# Designing a minibinder against Immunity protein 8

The target is Immunity protein 8 from Eubacteriales: MEDIFYLSTKKINVKDINKIAEKVNVKSTFIPKTLDVLEIEYCDGITASWFNMSLCEFQEPEDEKFLNDNKIEAVFCISHHPRNLKIIMPHIKNVLKEYGGWIGNDNEKFQPWFNLENIESFEYQI

The starting minibinder is: SEEDRRKFEAKLQTAFDYLVEEYINSGDKGAALARIERFLRLLPVRYDHFNRMEARKERRRNR

Computed backbone of the complex, before any changes:
Amino acid sequence: MEDIFYLSTKKINVKDINKIAEKVNVKSTFIPKTLDVLEIEYCDGITASWFNMSLCEFQEPEDEKFLNDNKIEAVFCISHHPRNLKIIMPHIKNVLKEYGGWIGNDNEKFQPWFNLENIESFEYQI
Amino acid sequence: SEEDRRKFEAKLQTAFDYLVEEYINSGDKGAALARIERFLRLLPVRYDHFNRMEARKERRRNR
Repeated sequence: MEDIFYLSTKKINVKDINKIAEKVNVKSTFIPKTLDVLEIEYCDGITASWFNMSLCEFQEPEDEKFLNDNKIEAVFCISHHPRNLKIIMPHIKNVLKEYGGWIGNDNEKFQPWFNLENIESFEYQI
Repeated sequence: SEEDRRKFEAKLQTAFDYLVEEYINSGDKGAALARIERFLRLLPVRYDHFNRMEARKERRRNR
């Protein structure tokens, strides 16, 4: 499993991500009560988990400053198998279209990061 | 931390308890059981995520 991050300036939750999943006709979704996670089966055997992270989980000053400077209101950790990312990408692109923001990585300042305009550079690296 | 792990596990227990309550009260027992099975199948994924995020916090704290 590998993690990438979706960073949004909008106050959105797993239900908002799920609405977009419905638009791309995923096989099934599951949001357990009291957990801030969306479990998706995109097609047979191709799954990912979108964990809605509390912003206070980013306790280090550099992370907190980054989130504040960029007015990030929501962070999702997308846990996926690396081979599946191409199948997940249409959902990611539609999330970016609807809510804006960036896909980032588990590095300093979430770099490298990609918006809707350059997300294909990320896709080709897969 | 041990406190964060206890909170994480308490949330998992609460979520499971809700699924059991749905099963007890559901007119569609098959669908409710499928959700319980899915939740249990995904427990390793949730623990792996928790552990990766704890490791991330530790790496960042040590820099």

Every structure here is a computed model of the binder with its target, so the outcomes are predictions rather than measurements.

1. The starting design is the first reference, and this variant makes three mutations in its second helix: L to A at position 42, R to Q at position 59 and R to K at position 60. L42 rests on target E39, R59 forms a salt bridge with target D106, and R60 contacts target E60 and D63. Predicted binding is essentially unchanged, so the reference stays. K60 keeps the salt bridge to D63, A42 only grazes E39, and Q59 has no lasting partner. New salt bridges from binder R56 and K57 to target D3 and E57 may offset the losses.

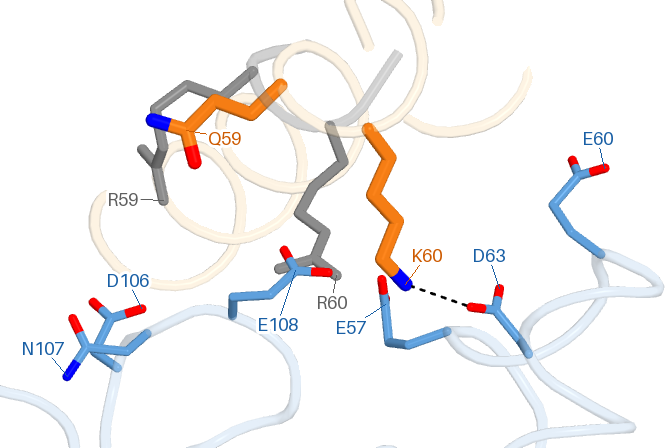
R to K at position 60 and R to Q at position 59, with old side chains gray, new ones orange, and target residues including E60, D63 and D106 blue. Here and below, any dashes link polar atoms that lie close in one sampled model; some don't hold up in repeat predictions, and the text doesn't count them.

2. In the binder's first helix, A to G at position 15 removes a methyl group that sits against target L35. Predicted affinity falls. The model cannot place this variant reliably, perhaps because glycine both gives up the nonpolar contact and loosens the helix.

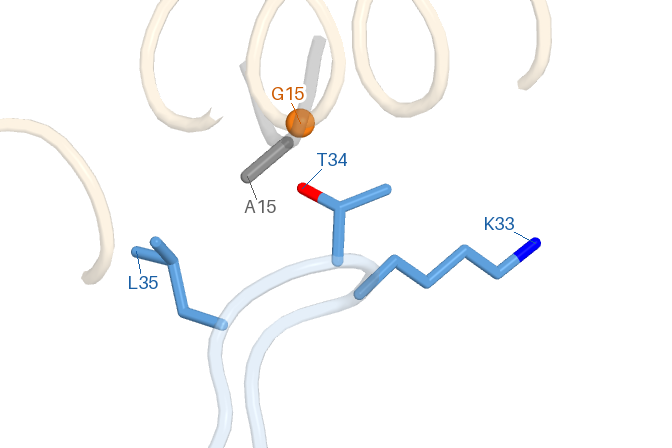
A to G at position 15, beside target K33, T34 and L35.

3. This variant combines L to W at position 12, R to L at position 38 and F to D at position 39. L12 brushes target L35, R38 hydrogen-bonds to target S28 and leans on F30, and F39 lies against target F30 and P32. It ranks lower, with no dependable bound structure. A charged aspartate on that nonpolar patch is a plausible cause, though the three effects cannot be separated.

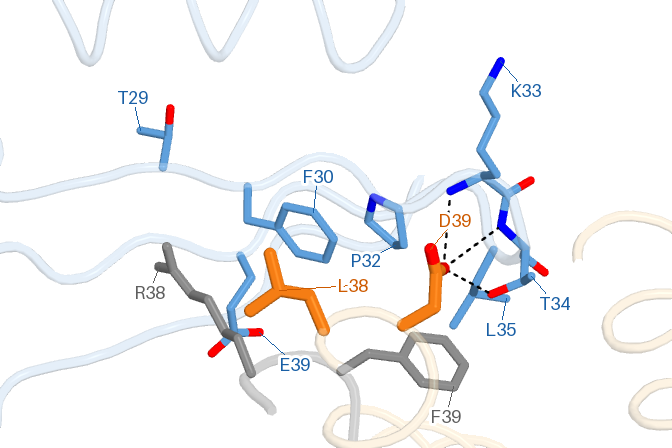
F to D at position 39 and R to L at position 38, near target F30, P32 and L35.

4. R to Q at position 56 replaces a second-helix arginine that lies against target D106 and forms a salt bridge with it. Predicted affinity holds about level, and the mutation is not kept. Q56 hydrogen-bonds to D106 instead, which suggests that a neutral polar group can stand in for the positive charge.

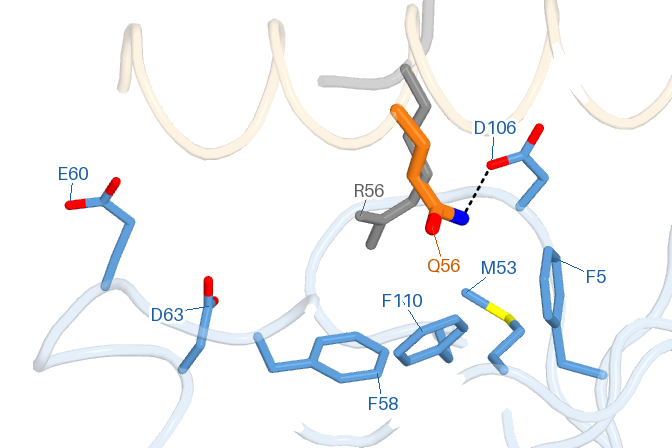
R to Q at position 56, with target F58, D63 and D106.

5. L to R at position 19 swaps out a first-helix leucine that touches the ring of target F30. Predicted binding is sharply reduced, and no clear binding mode emerges. The likely problem is the cost of partly burying a long, charged side chain where leucine offers a compact hydrophobic surface.

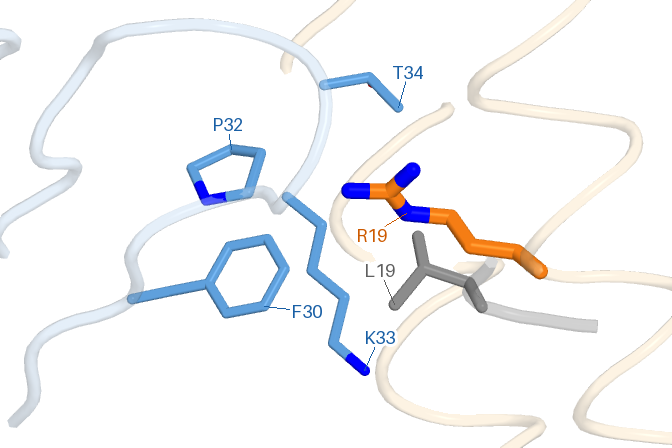
L to R at position 19, next to target F30 and P32.

6. The second helix takes H to L at position 49, K to W at position 57 and R to N at position 60. H49 nestles against target F51 and C77, K57 just reaches target E57, and R60 touches target E60 and pairs with D63. The predicted effect is strongly negative. With the complex poorly defined, the loss could come from the histidine site, from removing positive charges near acidic residues, or both.

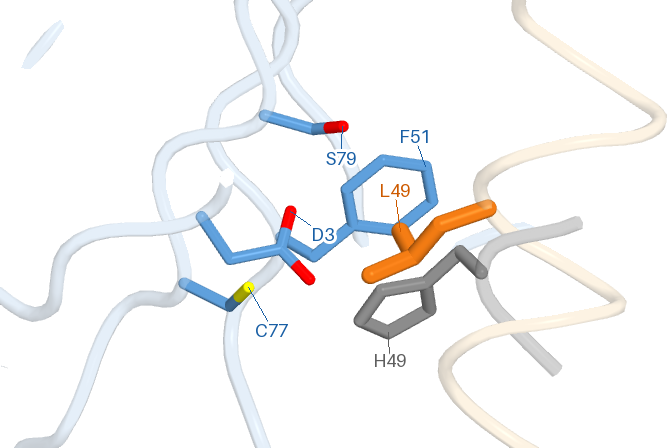
H to L at position 49, among target D3, F51, C77 and S79.

7. Here H to L at position 49 comes alone, changing only the residue that meets target F51 and C77. Predicted affinity decreases steeply, and the binder's placement is uncertain. This mutation is therefore damaging enough without the other two in variant 6. Leucine is hydrophobic, but the site may need histidine's flat ring or its polar nitrogens.

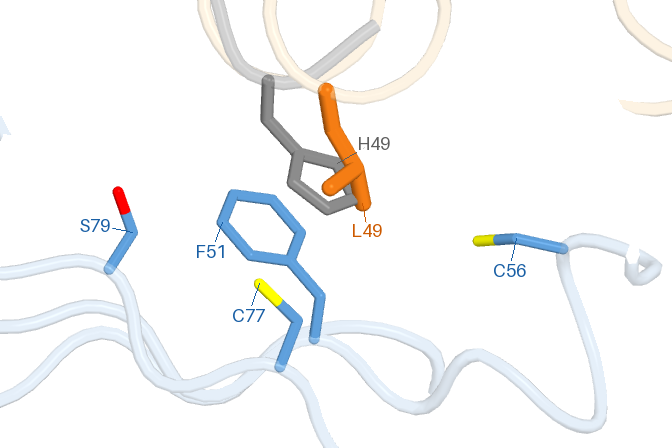
H to L at position 49, with target F51, C56, C77 and S79.

8. H to V at position 49 offers target F51 and C77 a shorter, branched side chain in place of the ring. The variant ranks far lower and yields no convincing complex. Like leucine, valine can neither stack as a ring does nor hydrogen-bond through its side chain, which may explain their shared result.

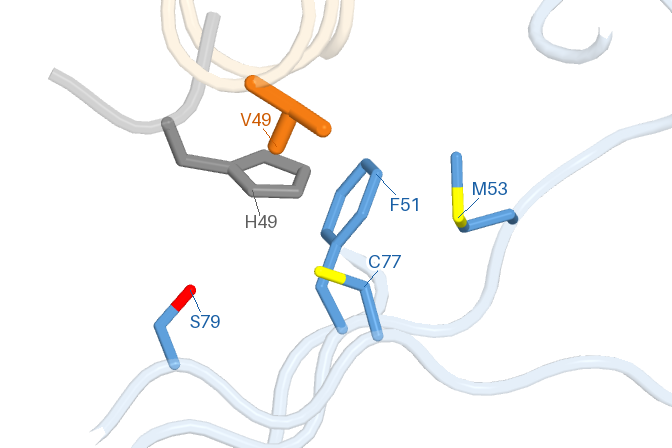
H to V at position 49, near target F51, M53 and C77.

9. K to Y at position 11 alters a first-helix lysine that has only glancing contact with target T34 and L35. Predicted affinity falls a long way, and the model settles on no reliable arrangement. The bulky ring might crowd this target loop, but the lysine's faint contacts do not explain so large a loss.

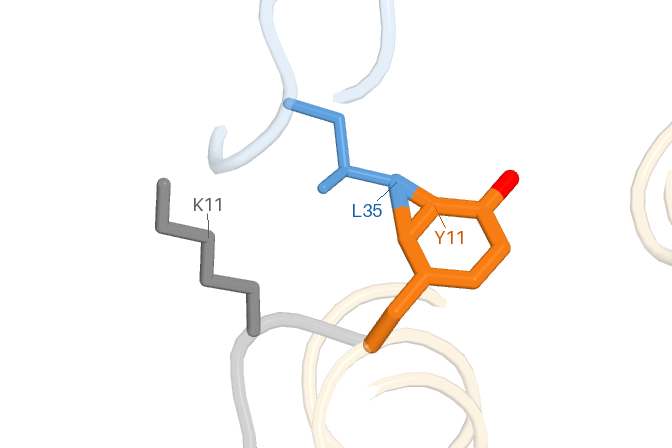
K to Y at position 11, beside target L35.

10. H to G at position 49 removes the whole side chain that rests on target F51 and C77. Predicted binding is greatly reduced, leaving no trustworthy contacts to inspect. Glycine may weaken the helix, but the helix-friendly leucine also fares badly here, so the missing histidine is the simpler explanation.

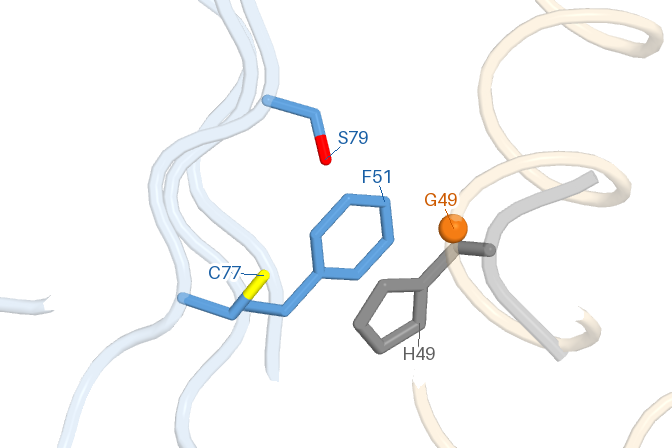
H to G at position 49, with target F51, C77 and S79.

11. Three mutations arrive together: R to Q at position 35, R to K at position 38 and L to E at position 42. Both arginines lean on target F30, R38 also hydrogen-bonds to target S28, and L42 lies on target E39. Predicted affinity decreases, and the bound geometry is unclear. Repulsion between the new glutamate and E39 is a reasonable guess, although either arginine change could contribute.

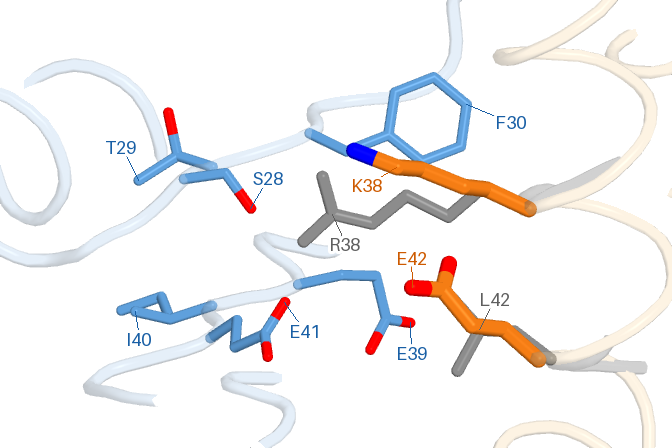
R to K at position 38 and L to E at position 42, overlaid on the reference complex near target S28, F30 and E39.

12. R to S at position 52 shortens a second-helix residue that makes a salt bridge with target D3 and a hydrogen bond with target S79. The predicted effect is about neutral, and the reference stands. S52 hardly reaches D3, but binder R56 now pairs with it. Binder V45 gains contact with target F51, while binder F39 leaves target F30 and P32. These gains and losses appear to cancel.

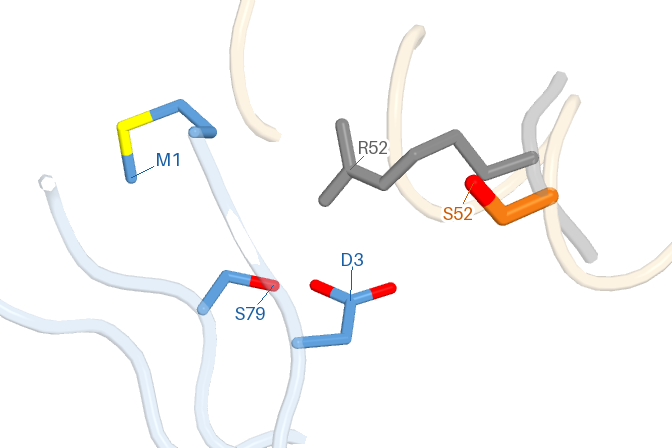
R to S at position 52, near target M1, D3 and S79.

13. This variant carries E to W at position 22, L to R at position 42 and R to N at position 52. E22 has no consistent target partner, L42 touches target E39, and R52 engages target D3 and S79. It ranks far below the reference, with no well-defined complex. Since position 52 tolerates serine, suspicion leans toward the bulky W22 or R42, but neither is tested alone.

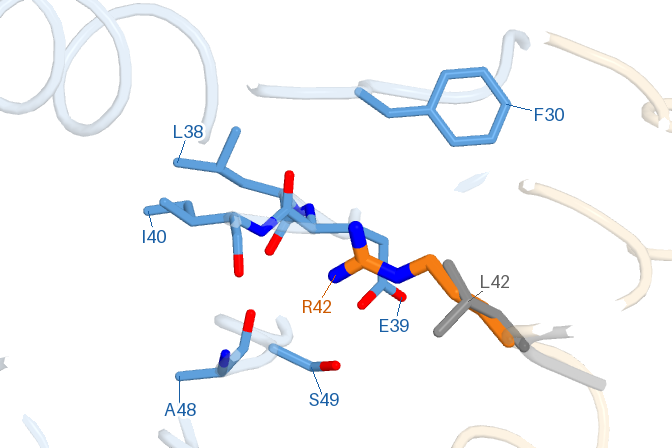
L to R at position 42, superimposed on the reference complex beside target F30, E39 and S49.

14. R to E at position 56 reverses the charge of the residue paired with target D106. Predicted affinity falls sharply, and the binder cannot be positioned with confidence. Target E60 and D63 are also nearby, so glutamate is probably repelled by an acidic patch that accepts the neutral glutamine of variant 4.

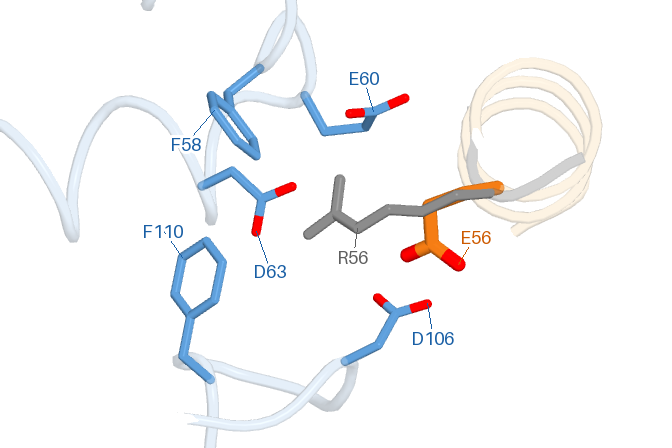
R to E at position 56, overlaid on the reference complex among target E60, D63 and D106.

15. The second helix receives R to K at position 35, D to R at position 48 and R to Y at position 52. R35 rests on target F30, D48 has no regular target contact, and R52 reaches target D3 and S79. Predicted affinity rises greatly, and this variant becomes the reference. R48 takes over the salt bridge to D3, lies along target M1 and hydrogen-bonds to its backbone. Y52 covers target F5 and M53 and hydrogen-bonds to target D106, while K35 only skims F30. Binder R38 replaces R46 as the salt-bridge partner of target E39, and binder R56 loses its bridge to D106. The gain may come from R48 serving the acid while Y52 covers nonpolar surface, though no mutation can be credited individually.

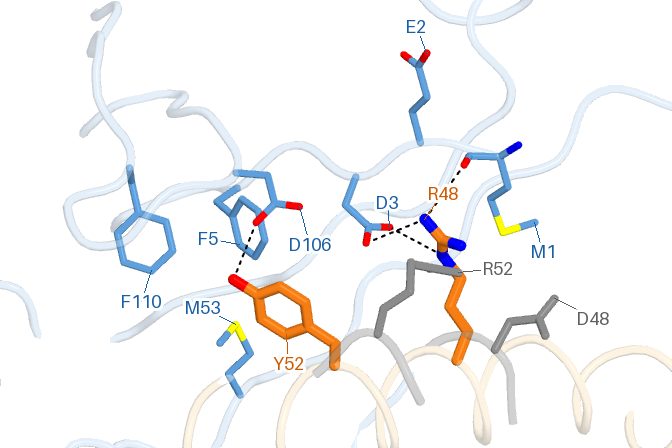
R to Y at position 52 and D to R at position 48, with target M1, D3, F5, M53 and D106.

16. Y to H at position 18 puts a smaller ring where the first helix meets target K33. Predicted binding is improved, and the mutation joins the reference. H18 lies against K33 just as the tyrosine does, so the contacts do not explain the gain.

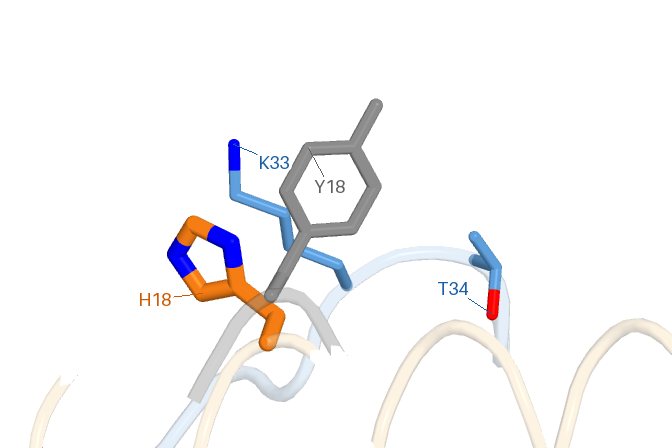
Y to H at position 18, beside target K33 and T34.

17. R to E at position 56 is now made in the updated reference, where the arginine touches target F58, pairs with target D63 and hydrogen-bonds to the backbone of target E108. The predicted effect is strongly negative, and the modeled complex is unreliable. Glutamate can neither pair with D63 nor donate that hydrogen bond, and repulsion again seems likely.

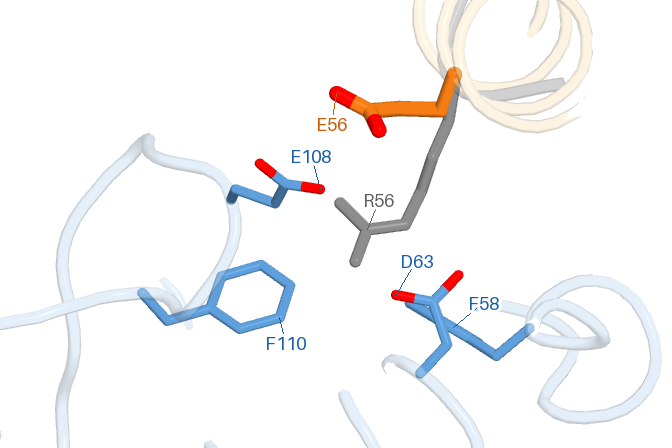
R to E at position 56, superimposed on the reference complex near target F58, D63 and E108.

18. R to L at position 46 replaces a second-helix arginine that lies across target V37 and F51 and hydrogen-bonds to the backbone of target L35. Predicted affinity increases, making this the new reference. L46 keeps the contacts with V37 and F51, and binder V45 and Y52 settle against target F51 and D106, respectively. Some contacts go, including a hydrogen bond from binder H49 to target S79. Leucine probably suits this hydrophobic spot because it covers it without burying a charge.

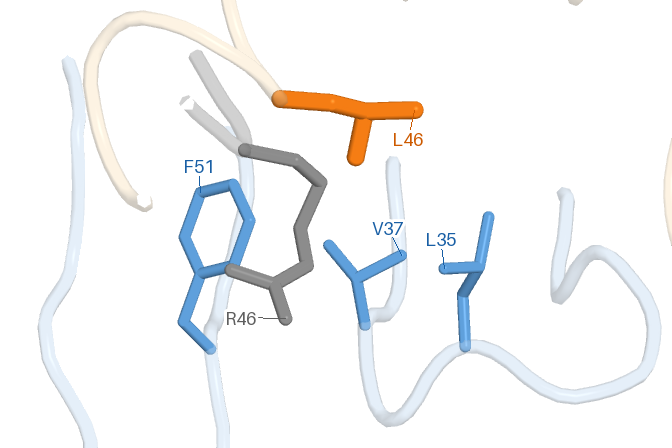
R to L at position 46, with target L35, V37 and F51.

19. This variant combines R to G at position 38, L to Q at position 46 and K to S at position 57. R38 engages target S28, F30 and E39, L46 covers target V37 and F51, and K57 forms a salt bridge with target E57. It ranks much lower, with no credible bound arrangement, and is not kept. Each mutation plausibly weakens a different part of the interface, so the blame cannot be assigned to one.

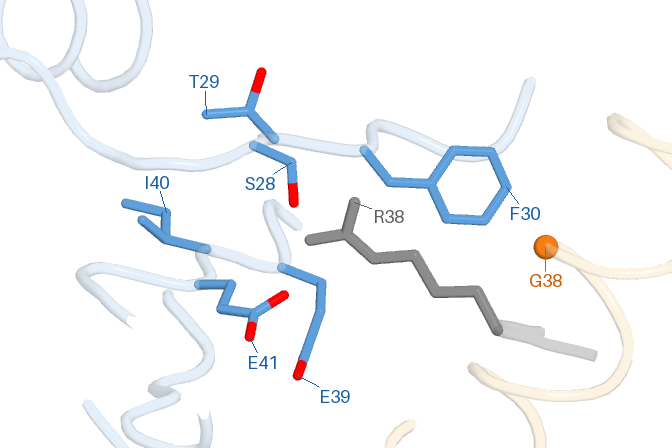
R to G at position 38, near target S28, F30 and E39.

The best design overall is variant 18, with predicted binding far better than that of the start. It carries Y to H at position 18, R to K at position 35, R to L at position 46, D to R at position 48 and R to Y at position 52, and its interface is modeled with confidence.

Its sequence is: SEEDRRKFEAKLQTAFDHLVEEYINSGDKGAALAKIERFLRLLPVLYRHFNYMEARKERRRNR

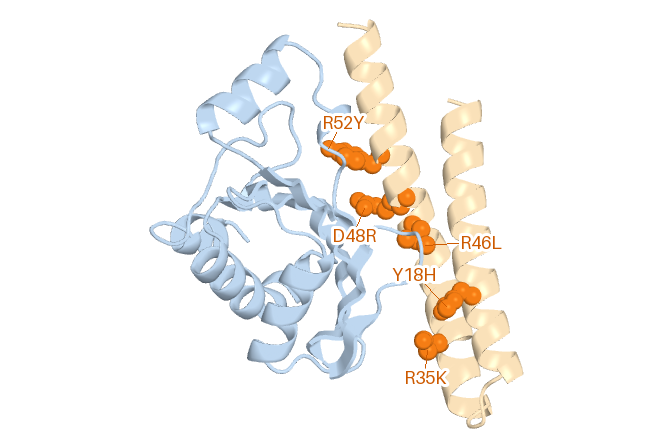
The whole final complex, with the target pale blue, the binder pale orange, and side chains that differ from the start as orange spheres.

For this target, the predictions favor a binder that covers the nonpolar surface and meets the surrounding acids with positive or polar groups. Binder A15, L19 and F39 cover the patch formed by target F30, P32 and L35, and histidine is preferred to tyrosine at position 18. Against target V37 and F51, position 46 does better with leucine than with arginine. Position 49, on target F51 and C77, strongly favors histidine over leucine, valine or glycine.

Around that core, the models favor arginine at position 48, facing target M1 and D3, together with tyrosine at position 52, facing target F5 and D106. Binder R38 links target S28, F30 and E39 and looks worth keeping, although it is only ever changed alongside other residues. Position 56 accepts arginine or, in the starting design, glutamine. Besides those replacements of H49, the changes predicted to hurt on their own are tyrosine at position 11, glycine at position 15, arginine at position 19 and glutamate at position 56, where the binder faces the target's acidic patch.